The target is a bacterial addiction module toxin of the HicA family: MGRLAGFDYRTVSRRLKKFGFEFCWQAAGSHEIWFCRKSGRYTTIPNHPGDLPEGTLRAILKQAGISPDEFLKK

The starting binder is an antibody Fv: VH: QITLKESGPTLVKPTQTLTLTCTVSGFPLADYVFHWIRQPPGKALEWLGVIFTDGVASYNAAFMSRLTITKDNSKNQVVLTMNNMDPVDTATYYCARAGPRPMTMGYWGQGTLVTVSS VL: DIQMTQSPSSLSASVGDRVTITCKASQDISYPLAWYQQKPGKAPKLLIYDASNRYTGVPDRFSGSGYGTDFTFTISSLQPEDIATYFCQQYYKNTITFGQGTKLEIK

The predicted pose of the binder on its target:
């Protein structure tokens, strides 16, 4: 419930790199497309100051194929 | 079987708006990245834009003021809208699904020729 | 803006020949480069991505190499069905540009 709170862009991007995601494309606004060569999955990360909303982070992880438990262990 | 098919008008008058629809089948549209590309007769390919899995679009700077790409996951459709058409926009228009990299085009539709003339 | 210059613009070769086509980028693009085959009246077909990786189903007579600014596409032994126009495409960072193409014909 609150366990995906308190994560900013820098922390999320750093953890996604550990899962094999790399920056791919700068989309409109602040949105960045990230891609994992191993899984063939995409996810979109907003690069805004401050913490990401929990719902946003949950959507990022779902698109990336990463469970909240896996994400939190890193 | 994976298919992509472009549909829309084949003749458009200058200044009119072009709308093309790419209808896909054989895979869930929501999970993939799509591109629009065109090829003027006898010329090189021109990338128009891309729409990512979350519906965020990005465009070639040369066209971005006239171009909108949207999708409807429930209809398996990706839609290109291009305003203020000019005879130089005469081309075969393709939709494509990304290949092994997001910015490569792995599966292409057959293309549709759009002629812009009076 | 990243320009892709292909050489030659056209060539003729015999069945069984080794064919080489080059693409030169106007700046260092590292390895995000693809090669496509386009037969008359047809959509392009992806052959090579990331400079050297063959796409699924592509015969092994097709290969690619290069890094930075200079890229090479090779057909090791030309077959009659390889008559087509070949294009490179860069996808470095936030840009996509295609080469002007190389028309390949049989002598």
């Amino acid at each position: 419930m609150g366990r995906l709170a308190g994560f900013d862009y820098r922390t999320v991007s750093r953890r996604l790199k550990k899962f094999g995601f790399e920056f791919c494309w700068q989309a409109a606004g602040s949105h960045e497309i990230w891609f994992c060569r191993k899984s063939g999955r995409y996810t979109t990360i907003p690069n805004h100051p401050g913490d990401l909303p929990e719902g946003t982070l949950r959507a990022i992880l779902k698109q990336a194929g990463i469970s909240p438990d896996e994400f939190l262990k890193k | 079987q994976i298919t992509l098919k472009e549909s829309g008008p084949t003749l458009v008058k200058p200044t009119q708006t072009l709308t093309l629809t790419c209808t896909v089948s054989g895979f869930p549209l929501a999970d993939y990245v799509f591109h629009w590309i065109r090829q003027p007769p006898g010329k090189a390919l021109e990338w128009l834009g891309v729409i990512f899995t979350d519906g965020v679009a990005s465009y070639n700077a040369a066209f971005m003021s006239r171009l909108t790409i949207t999708k409807d996951n429930s209809k398996n459709q990706v839609v290109l809208t291009m305003n203020n058409m000019d005879p130089v926009d005469t081309a075969t228009y393709y939709c494509a699904r990304a290949g092994p990299r997001p910015m490569t085009m792995g599966y292409w539709g057959q293309g549709t020729l759009v002629t812009v003339s009076s | 803006d990243i320009q892709m210059t292909q050489s030659p613009s056209s060539l003729s070769a015999s069945v069984g020949d080794r064919v080489t086509i080059t693409c030169k980028a106007s700046q260092d693009i590292s390895y995000p480069l693809a090669w496509y085959q386009q037969k008359p009246g047809k959509a392009p077909k992806l052959l090579i991505y990331d400079a050297s990786n063959r796409y699924t189903g592509v015969p092994d007579r097709f290969s690619g190499s290069g890094y930075g600014t200079d890229f090479t596409f090779t057909i090791s032994s030309l077959q009659p069905e390889d008559i087509a126009t070949y294009f490179c495409q860069q996808y470095y960072k936030n840009t996509i540009t295609f080469g002007q193409g190389t028309k390949l014909e049989i002598k």

The site lies mostly on the target's strands. Target Trp25 is surrounded by residues of the antibody's heavy chain (HC) and light chain (LC). Target Ile33, Phe35 and Tyr42 offer further packing surface, and Arg37 brings a positive charge from a loop. Numbering runs sequentially along each chain and follows no antibody scheme.

All structures here are computed, and every statement about binding rests on a predicted score for the interface, with nothing measured. Each variant is made from, and compared with, the best design so far, called the working design.

## LC D50T

LC Asp50, in CDR-L2, just grazes target Arg37. What happens when D50T removes its charge?

Prediction: The variant is disfavored by the calculation and has no reliable pose. The acid may help offset the arginine's charge even without close contact.

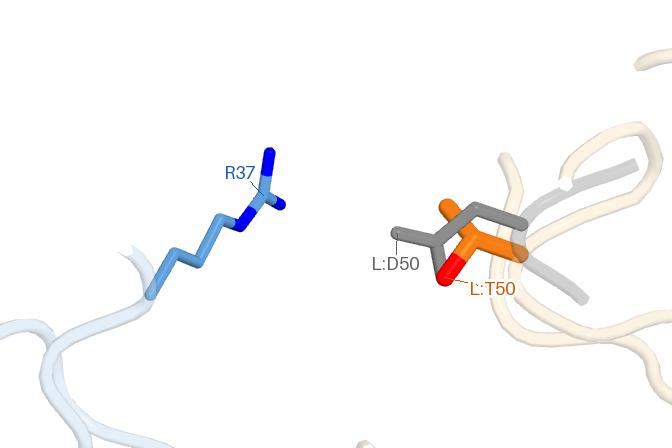
LC D50T is shown by target Arg37, with the old side chain gray, the new one orange and the target blue. Dashes in these pictures mark polar contacts in a single prediction; the text follows the consensus of the predictions, so the two can differ.

## HC F52I/S58Y

In CDR-H2, HC Phe52 lies against target Trp25 and Ile33, while HC Ser58 touches and hydrogen-bonds to Trp25. How does F52I/S58Y fare?

Prediction: It is a predicted loss, and the complex cannot be modelled with confidence. Removing a ring at 52 or crowding the tryptophan at 58 could each be responsible.

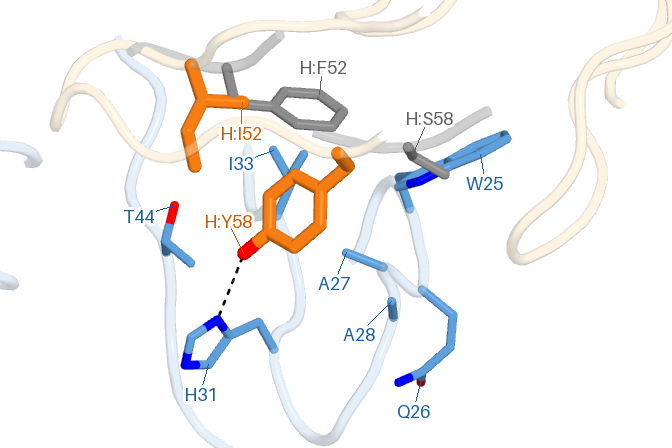
HC F52I/S58Y is shown among target residues including Trp25, Ala27 and Ile33.

## HC M103L

HC Met103, in CDR-H3, rests on target Trp25. What does M103L, a swap between similarly sized hydrophobic residues, do?

Prediction: The modelled interaction gets weaker, with no dependable pose. Methionine's flexible, unbranched chain may fit against the ring in a way that branched leucine cannot.

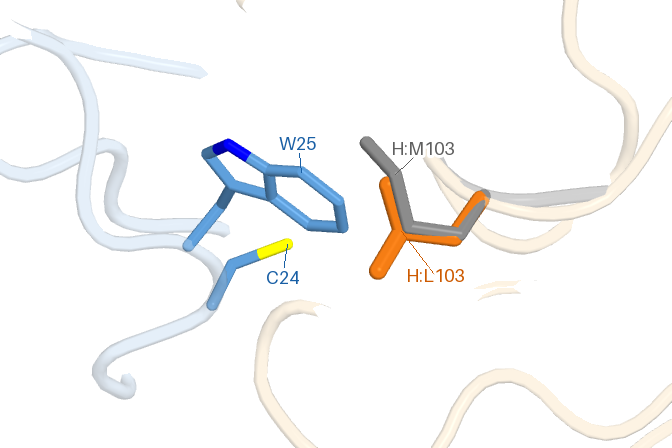
HC M103L is shown beside target Cys24 and Trp25.

## HC S58N

HC Ser58 hydrogen-bonds to target Trp25. What if S58N puts a larger polar group there?

Prediction: This variant is inferior by the score, and its placement is uncertain. Together with the tyrosine variant, it suggests that space here is tight.

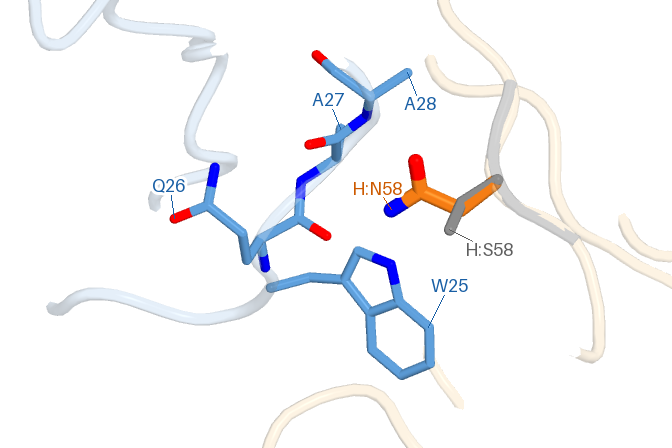
HC S58N is laid onto the working design's pose, near target Trp25, Gln26, Ala27 and Ala28.

## HC A98V

HC Ala98, in CDR-H3, has no consistent contact with the target. What follows from adding two methyl groups with A98V?

Prediction: The variant is predicted to bind worse and yields no trustworthy pose. Contacts do not explain this, though extra bulk might distort the loop.

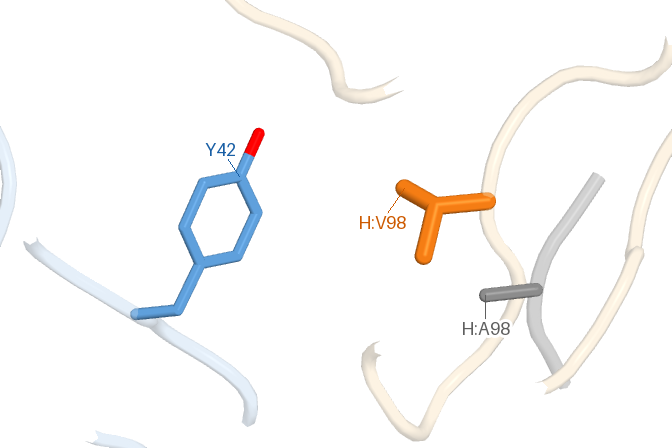
HC A98V is shown with target Tyr42.

## HC A57L

HC Ala57, in CDR-H2, brushes target Ala28. How does the larger side chain of A57L compare?

Prediction: It brings a large predicted gain, and the variant becomes the working design. The backbone of HC Leu57 hydrogen-bonds to that of target Ala28. Elsewhere, LC Lys93 forms a backbone-to-backbone bond with target Gln26, while LC Asn94 lets go of Trp25 and Gln26. Since both new bonds join main chains, leucine probably acts indirectly, perhaps by changing how the loop sits.

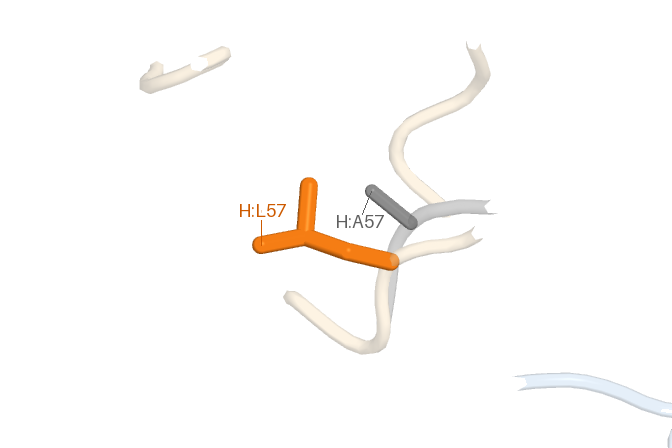
HC A57L is shown with no target residue near enough to draw.

## LC Y91V/K93I

In CDR-L3, LC Tyr91 lightly touches target Trp25, and LC Lys93 lies against target Phe23 while bonding to Gln26. What is the effect of Y91V/K93I?

Prediction: The modelled interaction gets much weaker. LC Val91 packs against target Trp25 and LC Asn94 regains contact with Gln26, but LC Ile93 makes no lasting contact. Losing the lysine's interactions is a plausible cause, although the valine may share the blame.

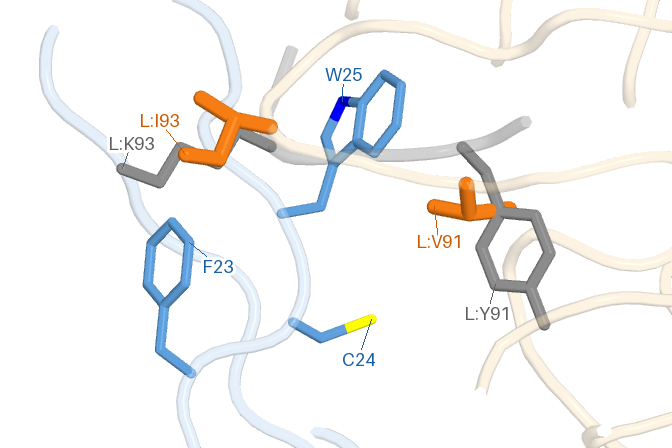
LC Y91V/K93I is shown with target Phe23, Cys24 and Trp25.

## LC Y92E

LC Tyr92, also in CDR-L3, only skims target Trp25. What happens when Y92E trades its ring for an acid?

Prediction: The score is essentially unchanged, and the mutation is not kept. LC Glu92 has no regular target partner. LC Asn94 recovers its contacts with target Trp25 and Gln26, while HC Phe52 leaves Trp25 and LC Lys93 loses its bond to Gln26. These shifts may roughly cancel.

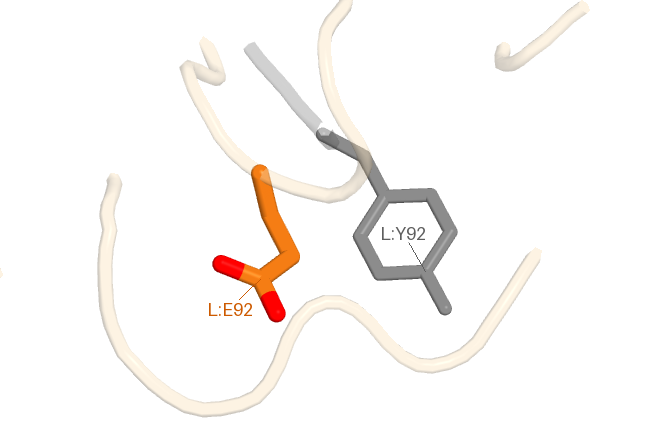
LC Y92E is shown with no target residue within drawing range.

## LC Y31D

LC Tyr31, in CDR-L1, contacts target Arg37 in the starting model but hydrogen-bonds to target Glu22 in the working design. How does Y31D fare?

Prediction: It is favored by the calculation and joins HC A57L in the working design. LC Asp31 forms a salt bridge with target Arg37, and this pairing of opposite charges is the likely benefit.

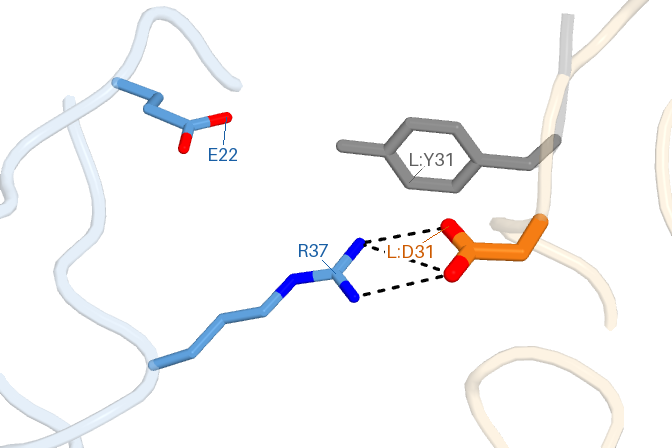
LC Y31D is shown with target Glu22 and Arg37.

## HC P102W/M103I

In CDR-H3, HC Pro102 sits against target Phe35 and Tyr42, and HC Met103 against Trp25. What does P102W/M103I do?

Prediction: The pair is a predicted loss. HC Trp102 reaches target Cys24, Trp25, Ile33 and Tyr42 but not Phe35, and HC Ile103 stays on Trp25. HC Val56 and LC Asn94 gain contacts, while LC Lys93 loses target Phe23 and Gln26. The bulky ring may displace the light chain, or branching at 103 may again fit poorly.

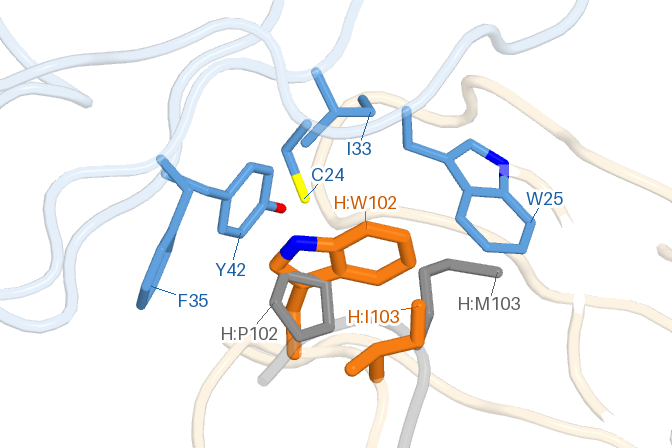
HC P102W/M103I is shown with target Cys24, Trp25, Ile33, Phe35 and Tyr42.

## HC T53S/LC P32V

HC Thr53, in CDR-H2, makes backbone and side-chain hydrogen bonds to target Tyr42. LC Pro32, in CDR-L1, has no stable target contact. What comes of HC T53S/LC P32V?

Prediction: The variant is superior by the score, and both mutations enter the working design. HC Ser53 keeps both bonds, and LC Val32 still has no steady partner, but LC Asp50 now forms a salt bridge with target Arg37. Replacing proline may let the light-chain loops settle around the arginine, though neither mutation is tested alone.

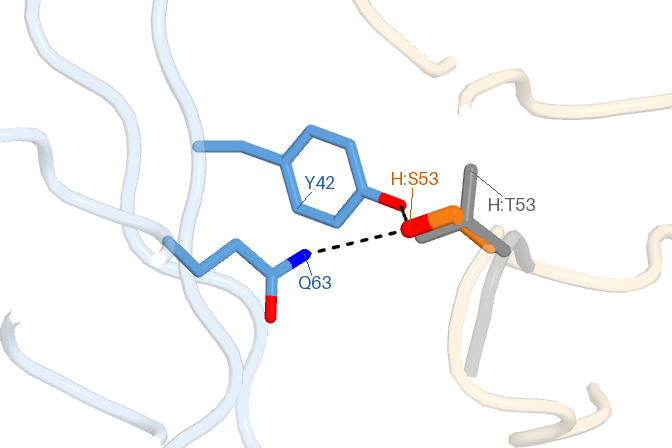
HC T53S is shown with target Tyr42 and Gln63.

## HC F52V

HC Phe52 now touches target Trp25, Ile33 and Tyr42. What happens when F52V shortens it?

Prediction: The variant is predicted to bind worse. HC Val52 retains Ile33 and Tyr42 but misses Trp25, and HC Ser53 loses its backbone bond to Tyr42. Valine appears too small to span this patch of the target.

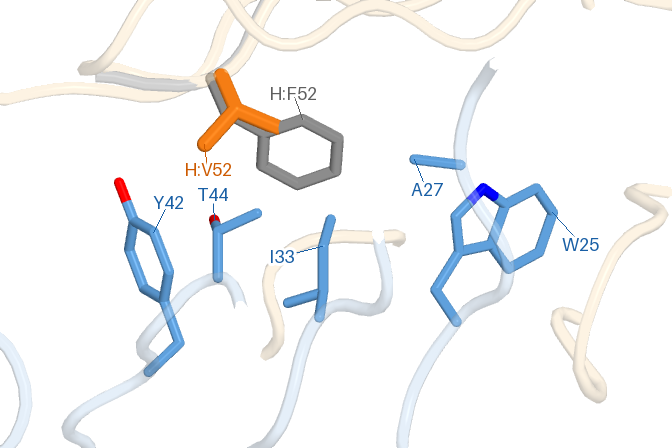
HC F52V is shown among target residues including Trp25, Ile33 and Tyr42.

## HC M103V/LC Y91L

HC Met103 presses on target Trp25, which LC Tyr91 scarcely reaches. How does HC M103V/LC Y91L compare?

Prediction: It is strongly disfavored by the calculation. Both new residues contact target Trp25, as do HC His35 and Val50, and HC Arg101 gains a salt bridge to target Glu22. However, HC Ser58 loses target Ala27 and LC Lys93 loses target Phe23. The contacts do not readily explain so large a drop, and more neighbors around the tryptophan need not mean a better fit.

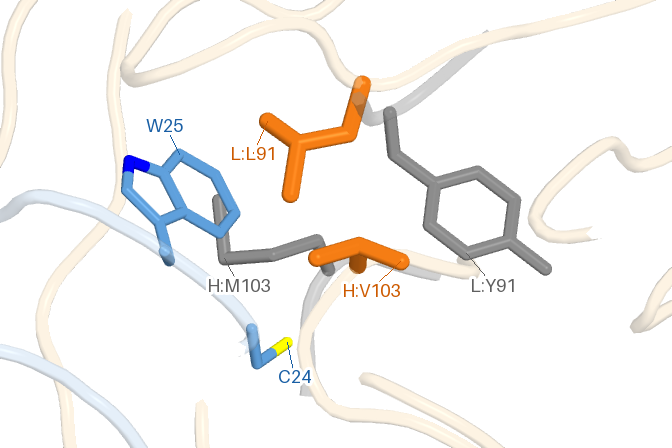
HC M103V/LC Y91L is shown beside target Cys24 and Trp25.

## HC L57I/P102G

HC Leu57 shares a backbone bond with target Ala28, and HC Pro102 nestles against target Cys24, Phe35 and Tyr42. What is the effect of L57I/P102G?

Prediction: The result is a large predicted loss, with no credible pose to inspect. Glycine gives up proline's packing surface and rigidity, while isoleucine branches close to the backbone and could disturb the bond at 57. Either or both may matter.

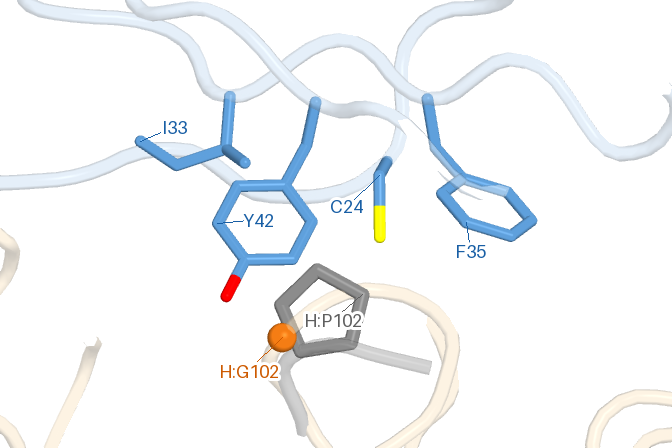
HC P102G is shown with target Cys24, Ile33, Phe35 and Tyr42.

## HC F52Y/LC K93Y

HC Phe52 spans target Trp25, Ile33 and Tyr42, and LC Lys93 holds target Phe23 and Gln26. What happens with HC F52Y/LC K93Y?

Prediction: The modelled interaction gets far weaker, and the antibody docks differently. HC Tyr52 lies against target Phe35 and Arg37 and hydrogen-bonds to the arginine's backbone, while LC Tyr93 only grazes target Gly40 and Tyr42. The original arrangement may not accommodate the hydroxyl at 52 or the ring at 93.

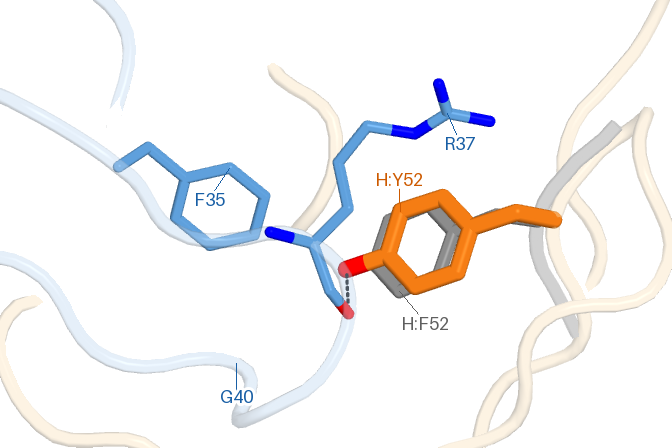
HC F52Y is shown with target Phe35, Arg37 and Gly40, with the working design laid onto the variant's pose.

## What this target asks of a binder

The best design overall carries HC T53S/A57L and LC Y31D/P32V. It is predicted to bind far better than the start, and its interface is modelled with confidence.

Its sequence is: VH: QITLKESGPTLVKPTQTLTLTCTVSGFPLADYVFHWIRQPPGKALEWLGVIFSDGVLSYNAAFMSRLTITKDNSKNQVVLTMNNMDPVDTATYYCARAGPRPMTMGYWGQGTLVTVSS VL: DIQMTQSPSSLSASVGDRVTITCKASQDISDVLAWYQQKPGKAPKLLIYDASNRYTGVPDRFSGSGYGTDFTFTISSLQPEDIATYFCQQYYKNTITFGQGTKLEIK

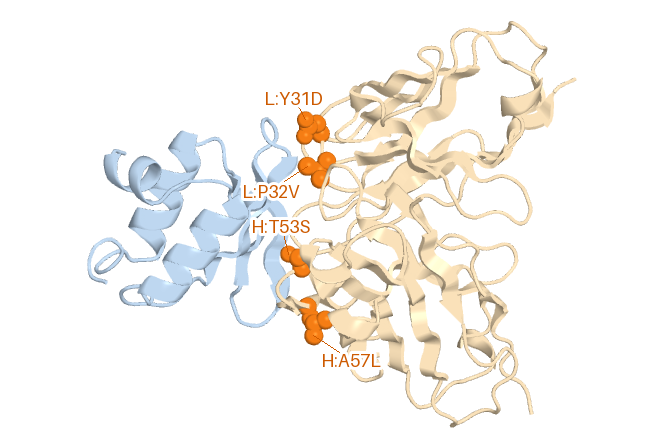
The whole complex is shown with the target pale blue, the binder pale orange and the side chains of HC T53S/A57L and LC Y31D/P32V as orange spheres.

The predictions favor enclosing target Trp25 with HC Trp47, Phe52, Ser58 and Met103 and LC Ile96. Single mutations support phenylalanine at HC 52, a small hydrogen-bonding residue at HC 58 and unbranched methionine at HC 103. On the neighboring aromatic patch, HC Pro102 covers target Phe35 and Tyr42, although proline is replaced only in paired variants. HC Val33 also meets Tyr42, and the short polar HC Ser53 and Asp54 hydrogen-bond to target Tyr42 and Thr44, respectively.

The calculation also favors leucine at HC 57, which comes with main-chain bonds from that residue to target Ala28 and from LC Lys93 to target Gln26. Near target Arg37 it prefers negative charge, supplied by aspartates at LC 31 and 50.

By the same predictions, the changes to avoid are enlarging HC 58 or 98, shrinking HC 52, branching HC 103 and neutralizing LC 50. Replacing HC Pro102, LC Tyr91 or LC Lys93 also looks risky, though their individual effects remain unresolved.